An aspartate set among valines, a phenylalanine and a methionine places a negative charge beside a hydrophobic patch on the target, a polyketide cyclase/dehydrase from Actinomycetes. The binder designed against this site is an 80-residue minibinder. All structures and binding outcomes described here are computed, and none is measured.

Target sequence: MIGTTLAAMRSRHLSVVIAASPESVYDYAADPDNLRHWAAGLASSEVTRRGDALLVESPMGTVIVRFVPHNDLGVFDHDVTLPTGETVHNPVRVLPHPDGAEVVFTVRQRDMSDEEFERDCATVTADLNRLRQILVDSAE

Starting design: NPPPPGDGWQERNFAFFLRSMLRQLKALEAKLEEGDDGDDEEIAEKFERLKKEFKYHRDYYYYEYPEAKDDDIDSEFLNQ

In silico complex, binder last:
């Protein structure tokens, strides 16, 4: 009856529905030149493009951001590598939706308190709402 | 005043950066407590250097994000 279960790291999938086509949402959101307009903290940062990476200057030092290659599947997962060398993986998807498109961002509670996790989720939600607002305003 | 909607990415990654540094400090401390698997002097120097960096960045983080003080990012480590 009782199985052996390894405790799994908690995930939360945060989403926003955007009244725009999946292709237009992906083309905007996955473009590295646009990240600073909606992703928290990049708007005031010095960003340098080096091959497939973005080098972001921050108070921590240089942060490296790498996206999966451009694709037709709506995938724009990206890795953020901190000056410690540790990497944060951010799974992100653009899905078809009856009302346009749906962007899903997955947050994992890796080595963080419940309070830290809730703040991170709130931050990502704010980023997704900013992305939606930008894309809605542009469609006008 | 809360930061503008675009500022949360820096706070999130800064908190994770601090936790990453703390994890490295705890790993170095454990190596020192196990005894010599290598050059204990080199490991101790790295530990002290990283400890100073952690305190600097933690103080910066709390200055920039005072609401994060409730996170209990291992203030006990700093009292040793």
């Amino acid at each position: 009856m009782i199985g052996t279960t390894l405790a799994a790291m908690r995930s939360r999938h945060l989403s926003v529905v955007i009244a725009a086509s999946p292709e237009s949402v992906y083309d905007y959101a996955a473009d590295p030149d646009n990240l600073r307009h909606w992703a928290a903290g990049l708007a005031s940062s010095e960003v340098t493009r080096r091959g497939d990476a973005l080098l972001v200057e921050s108070p921590m030092g240089t942060v490296i951001v790498r996206f999966v290659p451009h694709n037709d599947l709506g995938v724009f997962d990206h890795d953020v590598t901190l000056p410690t060398g540790e990497t944060v993986h951010n799974p992100v998807r653009v899905l078809p939706h009856p009302d346009g498109a749906e962007v899903v961002f997955t947050v994992r509670q890796r080595d963080m308190s419940d309070e830290e996790f809730e703040r991170d989720c709130a931050t990502v939600t704010a980023d997704l709402n900013r992305l939606r607002q930008i894309l809605v305003d542009s469609a006008e | 005043n809360p930061p503008p909607p675009g500022d949360g990415w820096q706070e999130r990654n800064f908190a994770f950066f601090l936790r990453s540094m703390l994890r490295q400090l705890k790993a170095l401390e454990a190596k020192l407590e196990e005894g010599d698997d290598g050059d204990d002097e080199e490991i101790a120097e790295k530990f002290e250097r990283l400890k100073k960096e952690f305190k600097y960045h933690r103080d910066y983080y709390y200055y920039e994000y005072p609401e994060a003080k409730d996170d209990d990012i291992d203030s006990e480590f700093l009292n040793q």

The binder's first helix supplies most of the starting interface. Its aromatic side chains rest on target Leu42, Met60 and Val88, while its arginines pair with target Glu86, Asp111, Glu116 and that aspartate, Asp120.

Change phenylalanine 14 to aspartate and aspartate 71 to glutamate, and predicted binding ends up far weaker. Binder Phe14 lies against target Met60 and binder Asp71 pairs with target Arg119, but the mutant cannot be placed reliably. Charging a hydrophobic contact is a plausible cause, although the two replacements are not separated.

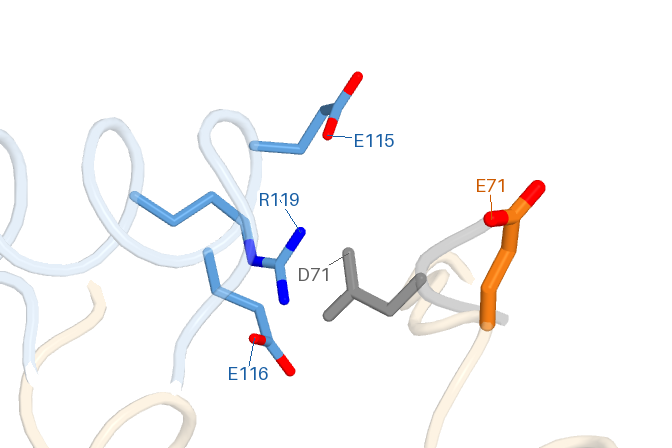
Aspartate 71 (gray) to glutamate (orange), overlaid on the earlier pose, with target Glu115, Glu116 and Arg119 (blue). In every panel, a dashed line is a polar contact in that particular model; the description keeps to bonds found in a majority of the models.

Introduced into the starting design, serine 20 to tyrosine severely impairs modelled binding. The serine hydrogen-bonds to target Thr84 and Glu86, and with tyrosine no dependable complex emerges. The ring is probably too large for this polar contact.

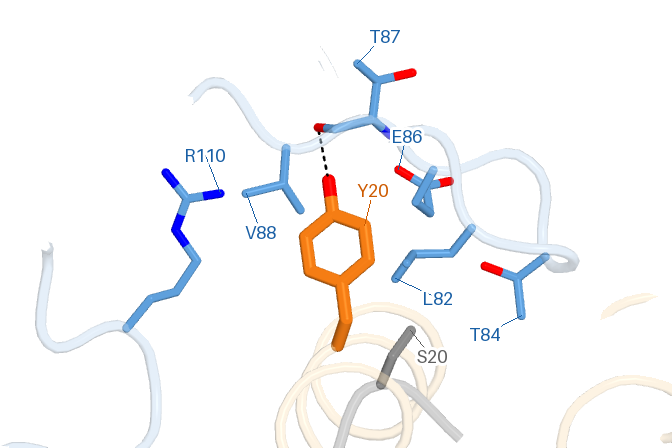
Serine 20 to tyrosine, beside target Thr84, Glu86 and Val88.

The predicted outcome of arginine 12 to valine is a large loss of binding. The arginine forms a salt bridge with target Asp120, which a short, uncharged valine cannot make, and this may be why the binder's position becomes uncertain.

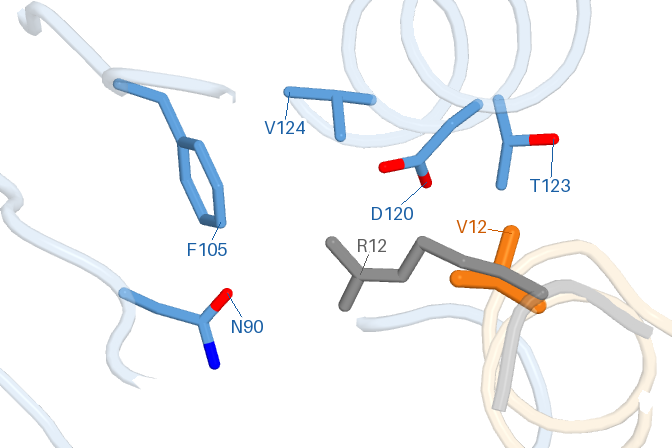
Arginine 12 to valine, overlaid on the earlier pose, near target Asn90, Asp120 and Val124.

Change phenylalanine 14 to proline, and the design is expected to bind more weakly. The ring that covers target Met60 is gone, and no clear binding mode remains. Proline, lacking a backbone amide hydrogen, may also disturb the helix.

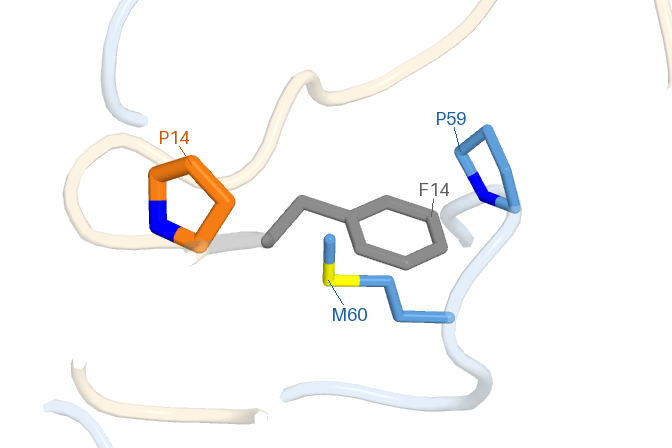
Phenylalanine 14 to proline, beside target Pro59 and Met60.

Placed in the starting design, arginine 23 to glutamate impairs predicted binding. The arginine bridges target Glu86 and Asp111, so an acid here presumably turns attraction into repulsion. The mutant has no trustworthy placement.

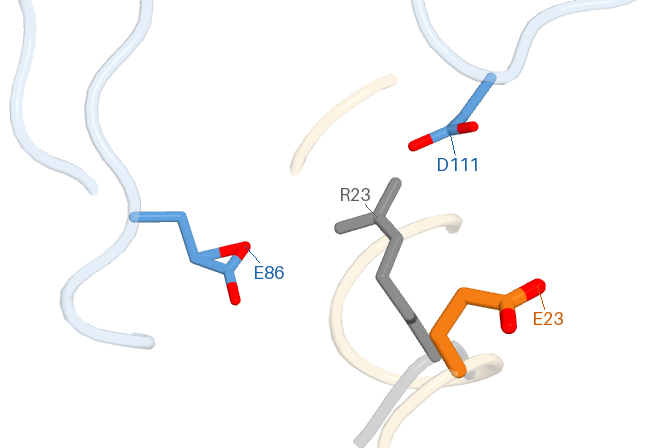
Arginine 23 to glutamate, with target Glu86 and Asp111.

The computed result of aspartate 72 to serine is a large improvement, and this mutant becomes the best design so far. Neither loop residue holds a lasting contact with the target, so local contacts do not explain the gain. Elsewhere, binder Trp9 gains packing on target Ala39 and a backbone hydrogen bond to Ala40, and binder Arg12 reaches target Val124, while some aromatic contacts lapse. Removing a negative charge near an acidic surface may help the helix settle.

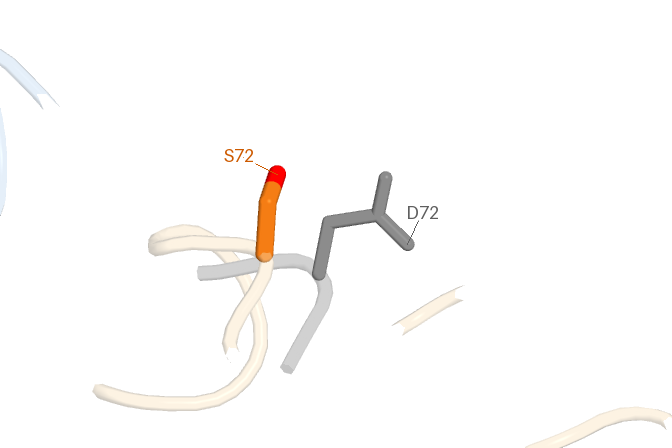
Aspartate 72 to serine, with no target residue near enough to draw.

Change proline 3 to tryptophan in this new background, and modelled binding ends up far weaker. The loop proline rests on target Arg130 and hydrogen-bonds to it through the backbone, whereas tryptophan finds no stable partner. The binder shifts and its Trp9 loses the newly gained contacts, suggesting that the rigid proline helps position this end.

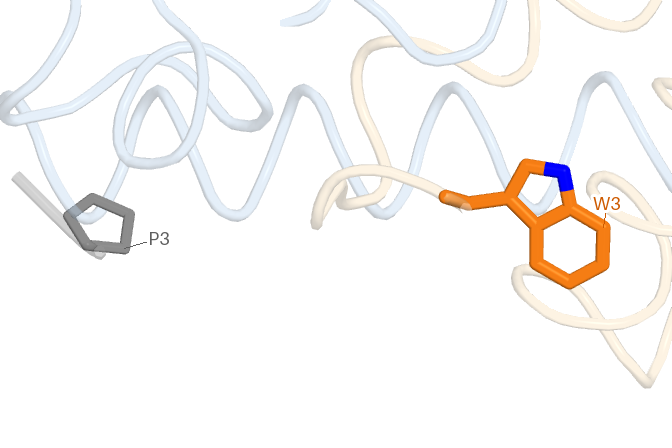
Proline 3 to tryptophan, with the earlier binder overlaid on the new pose and no target residue in range.

Introduced into the best design so far, glutamate 11 to serine sharply reduces predicted binding. The glutamate only grazes target Arg119, the serine makes no persistent contact, and binder Trp9 leaves target Ala39. Lost charge attraction may contribute, but these small changes hardly explain so large an effect.

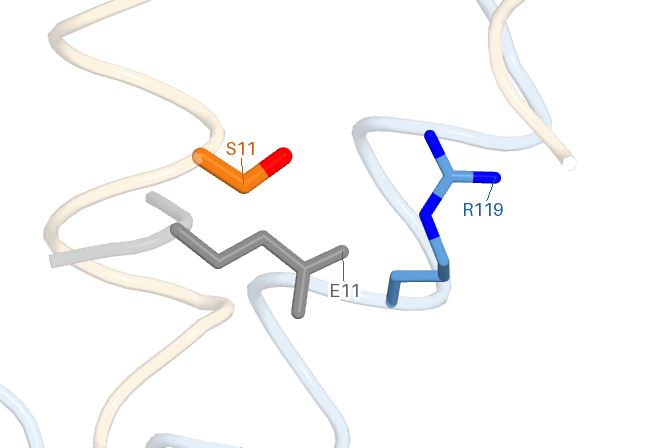
Glutamate 11 to serine, with target Arg119.

The outcome of glutamate 67 to arginine is essentially no change in computed binding, and the glutamate stays. A backbone hydrogen bond to target Arg119 gives way to a glancing contact, so neither that bond nor the charge at this loop position seems decisive.

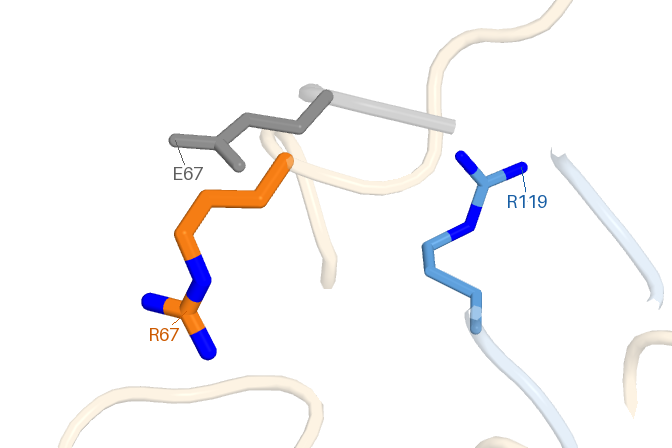
Glutamate 67 to arginine, with target Arg119.

Change arginine 12 to leucine, and the design is predicted to bind far more weakly. By now the arginine hydrogen-bonds to target Asn90 and lies along Val124 as well as pairing with Asp120. Leucine yields no convincing complex, which suggests that hydrophobic bulk cannot substitute for the charged tip.

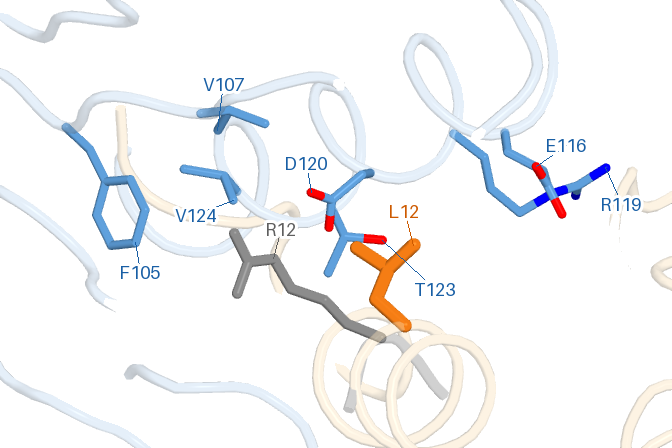
Arginine 12 to leucine, overlaid on the earlier pose, near target Phe105, Asp120 and Val124.

Placed in the best design so far, phenylalanine 16 to tyrosine boosts modelled binding and is carried forward. The ring keeps its contacts with target Val88 and Met112 and now also touches and hydrogen-bonds to Asp120, although binder Arg12 loses its bond to target Asn90. Tyrosine appears to suit this boundary, offering a ring to the hydrophobic patch and a hydroxyl to the acid.

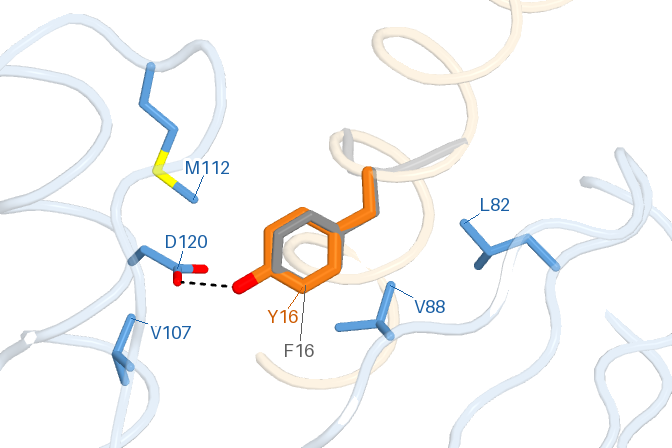
Phenylalanine 16 to tyrosine, among target Val88, Met112 and Asp120.

The predicted effect of glycine 6 to aspartate together with glutamine 10 to isoleucine is an improvement, and both are kept. Binder position 6 gives up a backbone hydrogen bond to target Gly41 and only brushes that loop. Binder position 10 trades a backbone bond to target Ala40 and contact with Pro59 for packing on Gly41. Binder Pro4 also gains contact with target Thr123, and binder Ser72 bonds to the backbone of target Asp111. This mutant alone cannot apportion the credit.

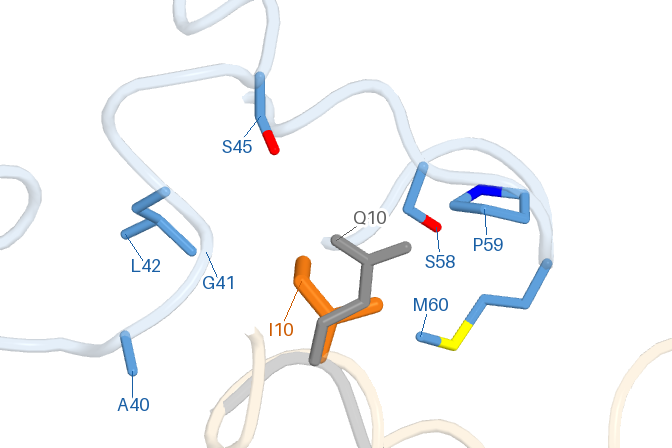
Glutamine 10 to isoleucine, near target Ala40, Gly41 and Pro59.

Change arginine 19 to methionine and serine 20 to histidine, and expected binding ends up weaker. Methionine still lies against target Asp111 and Met112, but loses the salt bridge to Glu116 and the bond to the Asp111 backbone. Histidine likewise touches target Thr84 and Glu86 without the serine's hydrogen bonds. Packing alone seems insufficient, though either replacement could be responsible.

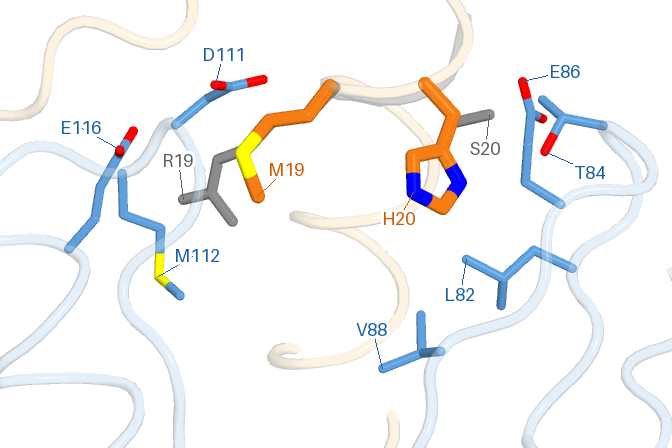
Arginine 19 to methionine and serine 20 to histidine, with target Thr84, Glu86, Asp111 and Glu116.

Introduced together, aspartate 6 to asparagine and arginine 12 to leucine greatly impair predicted binding. The asparagine merely skims target Ser44, while the leucine packs against target Phe105, Asp120 and Val124 without the arginine's polar bonds. The binder shifts, and its Trp9 lets go of target Ala40. Leucine is the likelier cause, given its earlier effect alone.

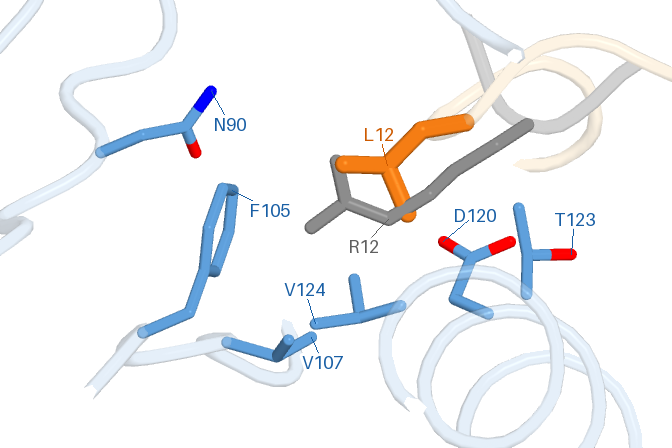
Arginine 12 to leucine, among target Asn90, Phe105, Asp120 and Val124.

The result of proline 4 to asparagine is little change in modelled binding, and the proline stays. Its contacts with target Ala122 and Thr123 disappear, while binder Asp6 gains a backbone hydrogen bond to target Gly41. The lost packing is either minor or compensated.

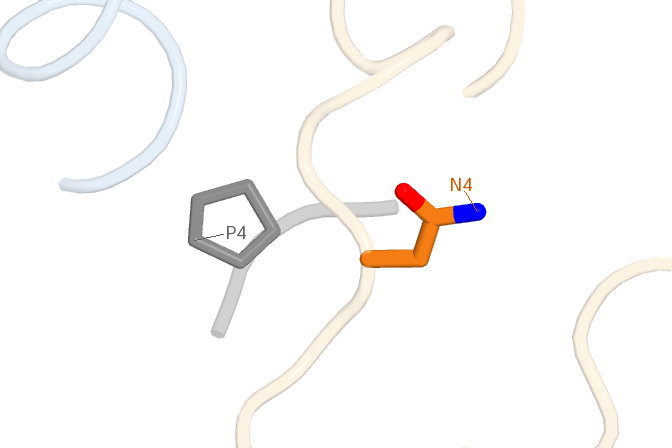
Proline 4 to asparagine, with the earlier binder overlaid on the new pose and no target residue in range.

Return aspartate 6 to glycine, and the mutant is predicted to bind much like the best design so far, which keeps its aspartate. Both residues sit at the fringe of target Ala40 and Gly41, and a few contacts lost elsewhere have no evident cost. This points to binder Ile10 as the source of the earlier paired gain.

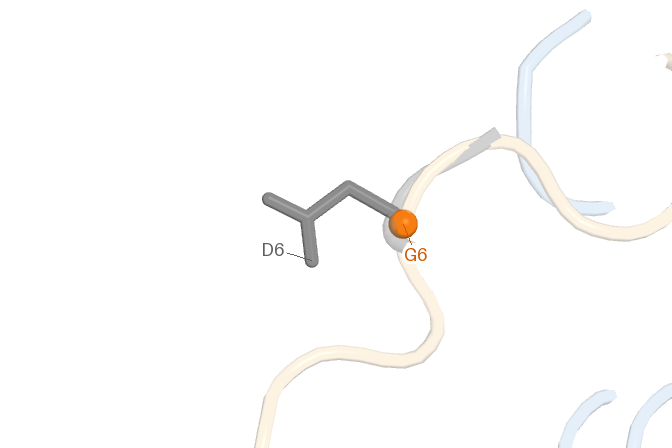
Aspartate 6 to glycine, with no target residue near enough to draw.

The computed outcome of arginine 12 to aspartate is a large loss of binding. The arginine engages target Asn90, Asp120, Thr123 and Val124, whereas the mutant has no reliable placement. A short acid probably both forfeits these contacts and repels target Asp120.

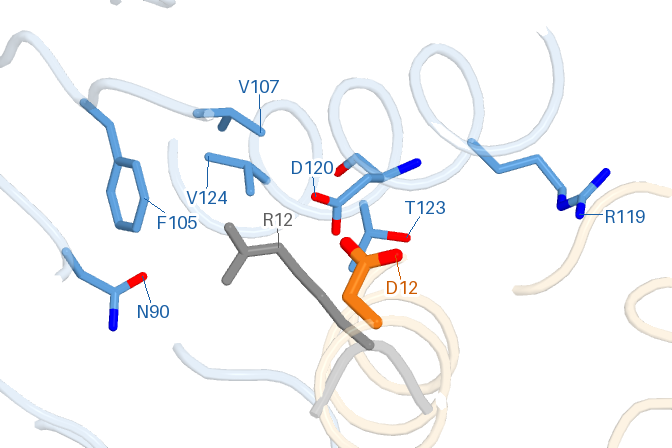
Arginine 12 to aspartate, overlaid on the earlier pose, near target Asn90, Asp120 and Thr123.

The best design overall combines glycine 6 to aspartate, glutamine 10 to isoleucine, phenylalanine 16 to tyrosine and aspartate 72 to serine. It is predicted to bind far better than the start, with a confidently modelled interface.

Final sequence: NPPPPDDGWIERNFAYFLRSMLRQLKALEAKLEEGDDGDDEEIAEKFERLKKEFKYHRDYYYYEYPEAKDDSIDSEFLNQ

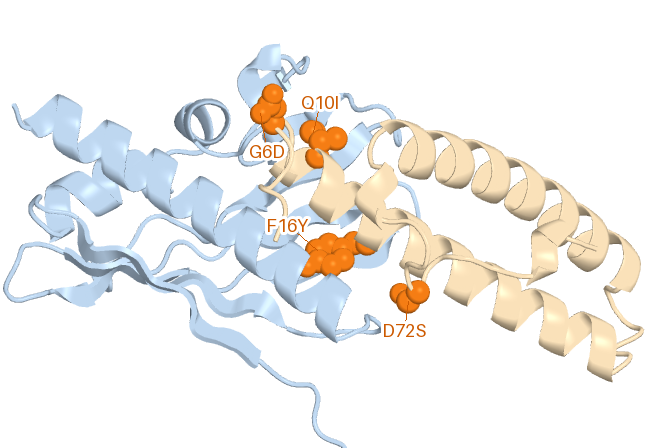
The final complex, with the target pale blue, the binder pale orange and the side chains that differ from the start as orange spheres.

For this target, the predictions favor a helix that meets target Asp120 with both an arginine at binder position 12 and a tyrosine at 16. Hydrophobic side chains flank this pair: binder Trp9 against target Ala39, Ala40, Leu42, Val65 and Val80, binder Ile10 against target Gly41, and binder Phe14 and Phe17 around target Met60. Farther along, binder Arg19 and Arg23 complement target Glu86, Asp111 and Glu116, and a small hydrogen-bonding serine at 20 fits target Thr84 and Glu86. At the binder's periphery, the predictions favor proline at 3, glutamate at 11 and serine over aspartate at 72, while positions 4, 6 and 67 tolerate the single replacements tried. They disfavor hydrophobic or acidic substitutes for Arg12, an acid at 23, a bulky ring at 20 and loss of the aromatic ring at 14.